# Refining a minibinder against a BioF2-like acetyltransferase domain

A tryptophan projects from a helix of the target, one turn from an arginine, at the edge of a largely hydrophobic surface. The target is a bacterial BioF2-like acetyltransferase domain-containing protein, and a 92-residue minibinder meets this surface with its second and third helices. All structures and binding effects here are computed, so experiments might show something different.

Target sequence: MGMPVYLVDPLRDRRWPDFLRRHPGATVFHAPGWLLALQKTYGYEPVVFTTSRPGGELANGWAFCRIRSWLTGRRLVSLPFSDHCQPLEDSTDALQEISCFLGKELKKENWNYVETRPMLSLHTLPEDFREFETFYWHTLDLHPGADEIFRGFHKDCVRRKIRRAEREGLTYEAGSNASLLRKFYHLQLLTRKRHQLPPQPFSWFKNLMDCMGEQLTLRVASKDGRAAAAILTLRFRDKVVYKYGGSDAELNRLGGMILLFWKMIQDAKRDRAVELDLGRSAVENAGLIAFKEHWGATRSRLTYWRCPAQVSWISGKKWKERVAKNVFGHLPEDMLALVGKVFYRHVG

Starting binder: MSKEEKVEKQLDKLLEEMREALIKAAREAKAEGKSEEEINEILMGIAADYFSRYLGIMMKNNVDEDLFAKFMKEFFRKLEKVKKEVLEIVNS

The predicted pose of the binder on its target:
């Protein structure tokens, strides 16, 4: 084990965006804009570990954020608030060398744990990495023609509901501006409140919009000037990610979310995307899983790993449920937003 | 004084400091002619700072789950009361 590991700043080193353009495993979550938004909003420090020599082209890279929280401790996460983040390896097995380096850094720098969210099995990880959470992950192939894709939708749960939503007189807006951002955030807040959870802060979405530029689209469906549903999508090369969604429960019968998903698919196809990434779903969330599969999406497994396993009363499932029920569930909107503003920097 | 009583005293002192800071900032922002939106943004920033410090005291003292929930409810109850006082100032 003699191969040196180097640290690269993905926000300054031009080799990082150049590398992402040519690596098949690269996604929007590796992008400098995503990393910069994390830094600006939460103070996280992006870093890439590589076995590529300084001054040469990058052959591999494993992106992390360094998180230092007085509340939840110090850790390395690849990457916070991302559904997945594949280590970007080459034909050599540099992953083993970087893993060993991270084990040494964990002790040397007093990191509580290292977390990774790969899309592929990491057979070369040291044995002290442990699975700590599993999700379903859904993708929709956009290579087929538009008619074939449409025929793959569930007849009653999607195709019929599209026709119904079109008859409701909903208006559709897409873009990246302050007006759409405020509508989207309000719907996020309403949705998170219904689920007894805080939203990520407004500044996160604002910074994400500013840092991602044309890669980010806000999509809003409205009725008579009132926003009914909104989604946030991210594009990287030929893939589009559905990252966030929200709705006003009082208007859900209008089918705004159905319309937005249909518009998102149409726009992605027109813009020559080849894949729509519908993100992760908790394995116990049968409704969300069914909803995504009604669009003809394919299910895969997504497993998150930590080294070593971290035990914390804040991160325990029972503790989360108790705080959600007893505290967050009783807060008015502005107080729940305050919780988001304070807590999210500590939960990445 | 018991451990719980010491923590509660620290937290109560912080809540009163928060009240004073919010009222002072509301009066200053109104006197400067700031809009309602601008005033709310300033006050939310102050509240967030005090909330972070409140959490810090609870974590430093290793309060159990029941006390944590109790003190969290007290924070938001106090903040809601102060918001009513602030509205009277802004709308006077």
């Amino acid at each position: 084990m003699g191969m040196p590991v180097y640290l690269v700043d993905p926000l300054r080193d031009r080799r990082w965006p150049d590398f992402l353009r040519r690596h098949p495993g690269a996604t929007v979550f590796h992008a400098p804009g995503w990393l910069l938004a994390l830094q600006k909003t939460y103070g996280y420090e992006p870093v890439v570990f590589t076995t590529s020599r300084p001054g040469g082209e990058l052959a591999n890279g494993w992106a992390f954020c360094r998180i230092r929280s007085w509340l939840t401790g110090r850790r390395l996460v690849s990457l916070p608030f991302s559904d997945h983040c594949q280590p970007l390896e080459d034909s050599t097995d540099a992953l083993q060398e970087i893993s060993c380096f991270l084990g040494k850094e964990l002790k040397k720098e007093n990191w509580n744990y290292v977390e990774t969210r790969p899309m592929l099995s990491l057979h070369t990880l040291p044995e002290d990495f442990r699975e700590f959470e599993t999700f379903y992950w859904h993708t929709l192939d956009l290579h087929p023609g538009a008619d074939e894709i449409f025929r793959g939708f569930h007849k009653d749960c999607v195709r019929r509901k599209i026709r119904r939503a079109e008859r409701e007189g909903l208006t559709y807006e897409a873009g990246s501006n302050a007006s759409l951002l405020r509508k989207f955030y309000h719907l996020q807040l309403l949705t998170r409140k219904r689920h007894q959870l805080p939203p990520q802060p407004f500044s996160w979405f604002k910074n994400l919009m500013d840092c991602m530029g044309e890669q980010l689209t806000l999509r809003v469906a409205s009725k008579d000037g009132r926003a009914a549903a909104a989604i946030l999508t991210l594009r990287f090369r030929d893939k589009v990610v559905y990252k966030y969604g929200g709705s006003d429960a009082e208007l859900n019968r209008l089918g705004g979310m159905i319309l937005l998903f249909w518009k998102m698919i149409q726009d992605a196809k027109r813009d020559r995307a080849v894949e729509l990434d519908l993100g992760r779903s908790a394995v116990e969330n049968a409704g969300l899983i069914a909803f995504k599969e009604h669009w003809g999406a394919t299910r895969s497994r997504l497993t998150y790993w930590r080294c070593p396993a971290q035990v914390s009363w804040i991160s325990g499932k029972k503790w989360k449920e108790r705080v959600a029920k007893n505290v967050f569930g009783h807060l008015p909107e502005d107080m729940l937003a305050l919780v988001g503003k304070v807590f999210y920097r500590h939960v990445g | 004084m018991s451990k719980e009583e010491k923590v509660e005293k620290q937290l109560d002192k912080l809540l009163e400091e928060m009240r004073e800071a919010l009222i002072k900032a509301a009066r200053e922002a109104k006197a400067e002619g700031k809009s309602e939106e601008e005033i709310n943004e300033i006050l939310m920033g102050i509240a967030a700072d005090y909330f972070s410090r409140y959490l810090g005291i609870m974590m430093k003292n290793n309060v159990d789950e029941d006390l944590f929930a109790k003190f969290m409810k007290e924070f938001f109850r106090k903040l809601e009361k102060v918001k009513k006082e602030v509205l009277e100032i802004v709308n006077s």

Each mutant is made from, and compared with, the baseline: the best design so far.

## 1. Ala47 to Ser

Ala47 to Ser, in binder helix 2, is predicted to render the binder more potent. Both side chains rest against target Leu338, so the contacts do not explain the gain. Ser47 joins the baseline.

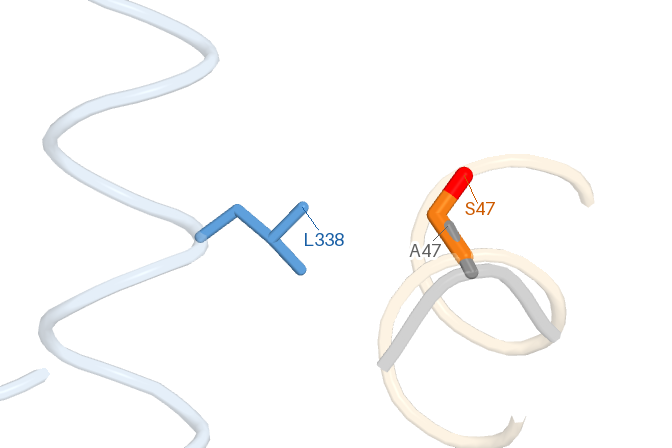
Ala47 to Ser beside target Leu338, with the old side chain gray, the new one orange and the target blue. Each close-up shows one of several predicted models, with close polar atoms joined by dashes; only those that persist from model to model count as bonds in the text.

## 2. Phe76 to Ile

On this prediction, Phe76 to Ile in binder helix 3 would make binding much weaker. The ring sits among target Val327, Leu331, Met335 and Val339, while the mutant cannot be placed reliably. Shorter, branched isoleucine probably fills this hydrophobic patch poorly. Phe76 stays.

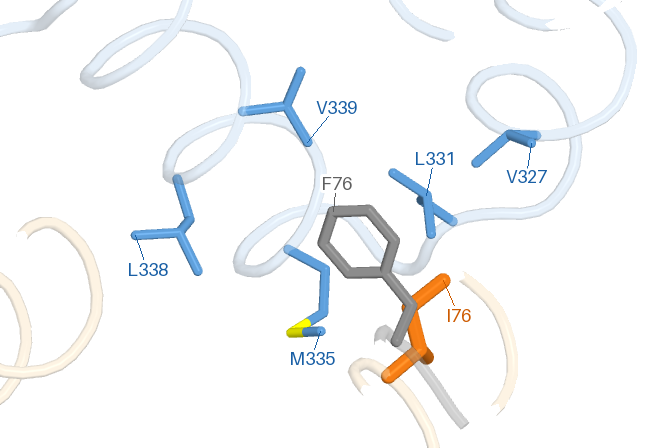
Phe76 to Ile among target Val327, Leu331, Met335, Leu338 and Val339.

## 3. Lys83 to Leu

Computationally, the binder carrying Lys83 to Leu binds less well than the baseline. This helix 3 lysine forms a salt bridge with target Asp334. Leucine has no charge to offer, a plausible cause, although the mutant's placement is uncertain. The edit is dropped.

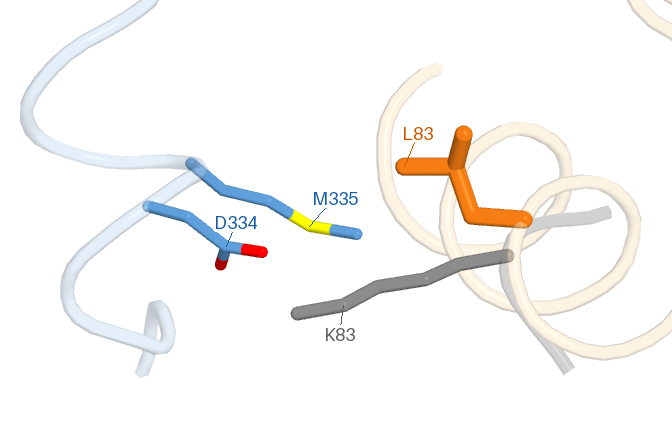
Lys83 to Leu near target Asp334 and Met335.

## 4. Phe76 to Met

With Phe76 to Met, predicted affinity falls sharply. No dependable binding arrangement emerges. Methionine is hydrophobic but flexible, and it likely cannot replace the broad, rigid ring against target Leu331, Met335 and their neighbors. The baseline is unchanged.

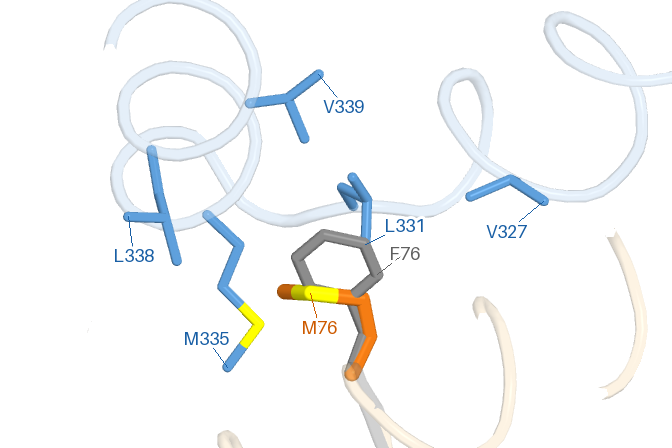
Phe76 to Met, laid onto the baseline pose, with target Val327, Leu331, Met335, Leu338 and Val339.

## 5. Glu65 to Arg and Leu79 to Gly

Glu65 to Arg and Leu79 to Gly, both in helix 3, are expected to render the binder less potent. Glu65 lies against target Trp319 and pairs with Arg322, while binder Leu79 touches target Met335. The mutant docks differently, with Arg65 on target Leu338 and Gly79 just grazing target Trp70. Charge repulsion, lost packing or glycine's loosening of the helix could each contribute. Neither edit is kept.

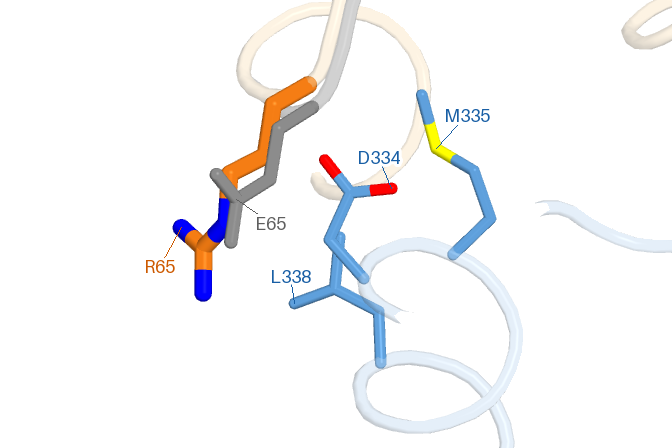
Glu65 to Arg, with the old binder laid onto the new pose, near target Asp334, Met335 and Leu338.

## 6. Phe75 to Tyr

Phe75 to Tyr would, on this prediction, weaken binding. The helix 3 phenylalanine only brushes target Leu338, and the mutant's docking is uncertain. The added hydroxyl may be hard to bury, but the contacts leave the cause open. Phe75 remains.

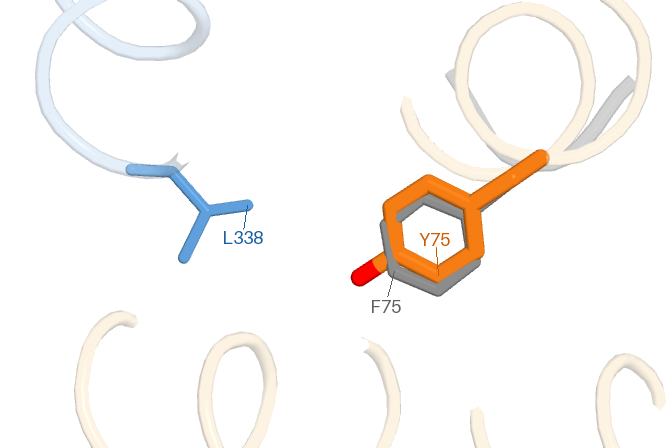
Phe75 to Tyr beside target Leu338.

## 7. Glu65 to Ile

In the computation, the binder carrying Glu65 to Ile binds more favorably than the baseline. Isoleucine gives up the salt bridge to target Arg322 but still touches that residue and Trp319, and it also reaches Trp313 and Lys318. Tryptophan rings and the carbon stems of lysine and arginine plausibly suit a nonpolar partner.

Elsewhere, binder Ala69 gains contact with target Arg322 and binder Met72 with target Phe328, while binder Phe76 loses target Val327. Ile65 is carried forward.

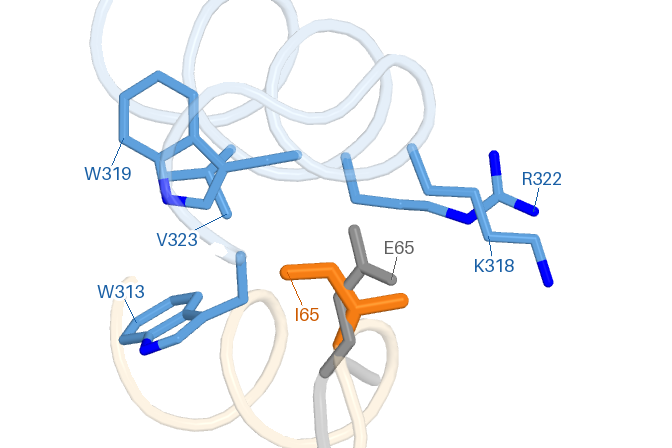
Glu65 to Ile among target Trp313, Lys318, Trp319, Arg322 and Val323.

## 8. Glu8 to Gln and Gly45 to Glu

With Glu8 to Gln and Gly45 to Glu, modelled affinity rises. Position 8, in helix 1, has no lasting target contact before or after. Gly45, in helix 2, has none either, but Glu45 forms a salt bridge with target Lys341. Binder Ile65 also gains target Val323. The new charge pair is a likely contributor, though neither edit is tested alone. Both enter the baseline.

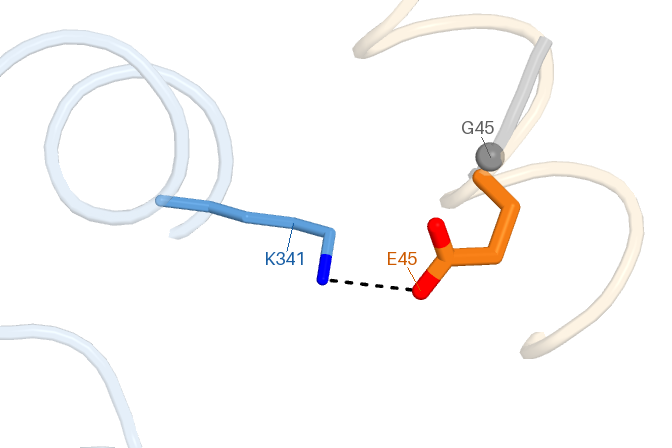
Gly45 to Glu beside target Lys341.

## 9. Met44 to Gln and Asp66 to Tyr

Met44 to Gln and Asp66 to Tyr are predicted to render the binder far less potent. Met44, in helix 2, leans on target Leu338 and Lys341, and binder Asp66, in helix 3, pairs with target Arg322. The mutant has no trustworthy placement. Added polarity at 44, lost charge at 66 or both may be responsible. Both edits are discarded.

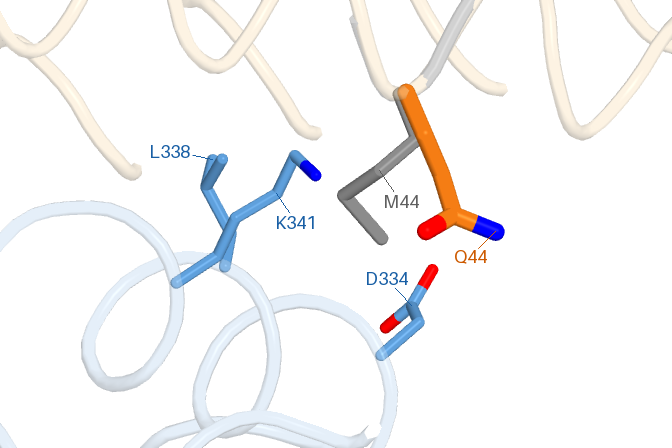
Met44 to Gln, laid onto the baseline pose, near target Asp334, Leu338 and Lys341.

## 10. Phe76 to Met on the current baseline

On this prediction, Phe76 to Met would again make binding much weaker. The ring now touches target Leu331, Met335 and Val339, and the complex is again poorly defined without it. The intervening edits apparently cannot compensate, so Phe76 stays.

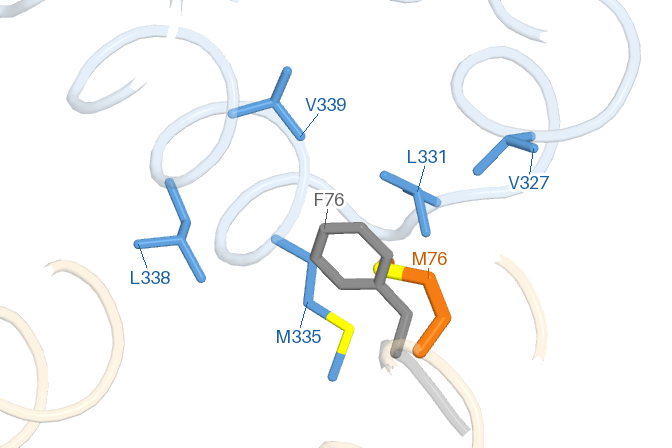
Phe76 to Met, laid onto the baseline pose, among target Val327, Leu331, Met335, Leu338 and Val339.

## 11. Lys83 to Tyr

Computationally, the binder carrying Lys83 to Tyr compares unfavorably with the baseline. Tyrosine trades the salt bridge with target Asp334 for contact with Met335, and binder Ile65 loses target Val323. Since leucine also does worse here, the positive charge probably matters. Lys83 is retained.

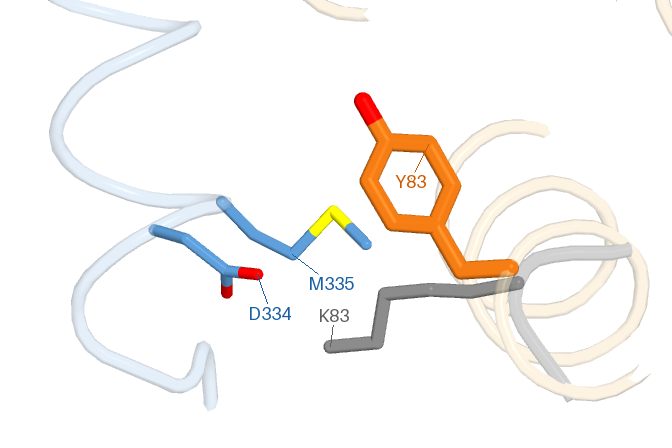
Lys83 to Tyr near target Asp334 and Met335.

## 12. Glu45 to Ser and Lys73 to Arg

With Glu45 to Ser and Lys73 to Arg, expected affinity falls. Serine loses the salt bridge to target Lys341 and finds no stable replacement. In helix 3, binder Lys73 lies along target Asn326 and Val327, which arginine only skims. Either loss could explain the result, and neither edit is kept.

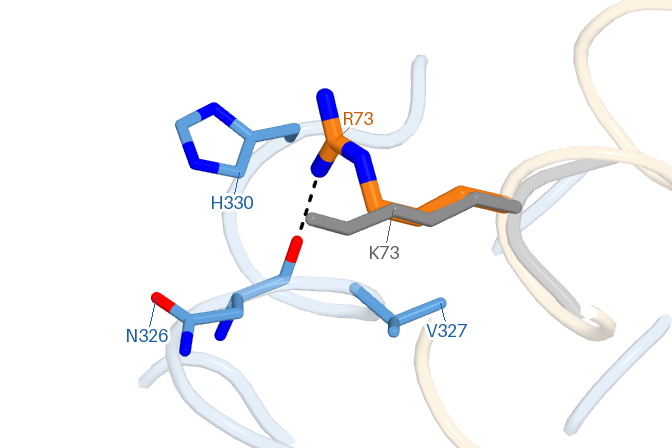
Lys73 to Arg near target Asn326, Val327 and His330.

## 13. Glu80 to Tyr

Glu80 to Tyr, in helix 3, is predicted to render the binder more potent. Both residues touch target Met335, so no new partner accounts for the gain. An aromatic ring may simply suit methionine's nonpolar, sulfur-bearing side chain better than a carboxylate does. Tyr80 joins the baseline.

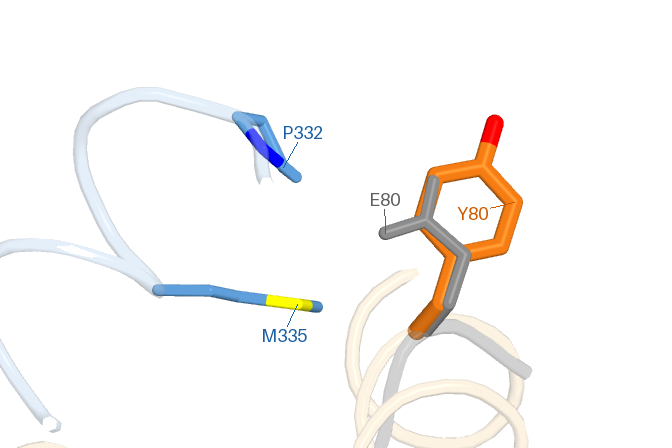
Glu80 to Tyr beside target Pro332 and Met335.

## 14. Ala69 to Tyr

As modelled, Ala69 to Tyr in helix 3 would make binding much weaker. Alanine lightly touches target Arg322, Val323 and Val327. Tyrosine hydrogen-bonds to Arg322 and presses against it, Val323 and Asn326.

Binder Phe68 gains target Trp319, but binder Met59 and Phe68 both lose target Trp313, and binder Ile65 loses target Val323. The bulky ring seems to make its contacts at its neighbors' expense. Ala69 stays.

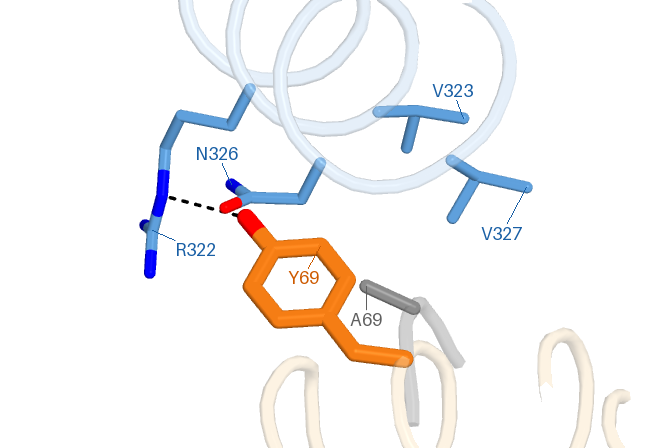
Ala69 to Tyr among target Arg322, Val323, Asn326 and Val327.

## 15. Leu79 to Met

Computationally, the binder carrying Leu79 to Met binds far less well than the baseline. Either side chain meets target Met335. Binder Phe76 regains target Val327, while binder Ile65 loses target Val323. These small shifts do not explain so large a fall. The edit is dropped.

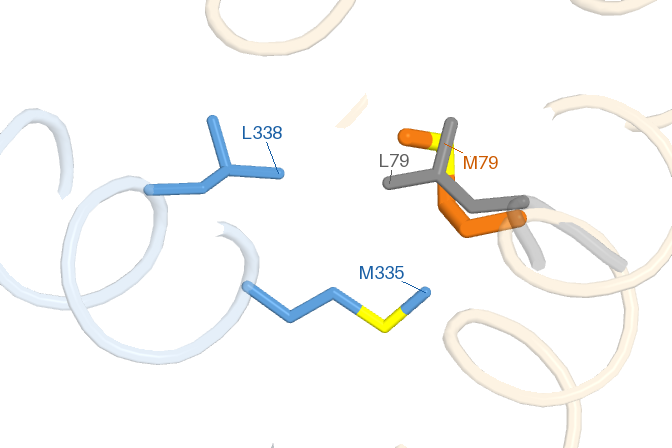
Leu79 to Met near target Met335 and Leu338.

## The resulting design

Mutant 13 is the best overall, with far better predicted binding than the start and a confidently modelled interface. It carries Glu8 to Gln, Gly45 to Glu, Ala47 to Ser, Glu65 to Ile and Glu80 to Tyr.

Final binder: MSKEEKVQKQLDKLLEEMREALIKAAREAKAEGKSEEEINEILMEISADYFSRYLGIMMKNNVDIDLFAKFMKEFFRKLYKVKKEVLEIVNS

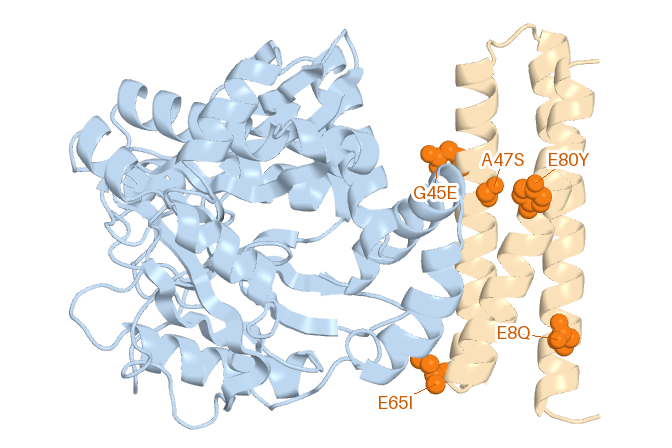
The final complex, with the target pale blue, the binder pale orange and side chains that differ from the start as orange spheres.

## What this target wants from a binder

The predictions favor a hydrophobic center, with binder Phe76 against target Leu331, Met335 and Val339, and binder Leu79 and Tyr80 beside that methionine. Binder Met44, Phe51, Leu55, Met59, Phe68 and Met72 extend this surface. Position 65 does best with nonpolar isoleucine against target Trp319, and position 47 prefers serine to alanine.

Around the center, they favor complementary charges: binder Lys83 with target Asp334 and, judging only from paired edits, binder Glu45 with target Lys341 and binder Asp66 with target Arg322.

They argue against removing the ring at binder position 76 or the charge at 83, putting tyrosine at 69 or 75, and exchanging Leu79 even for the similarly sized methionine.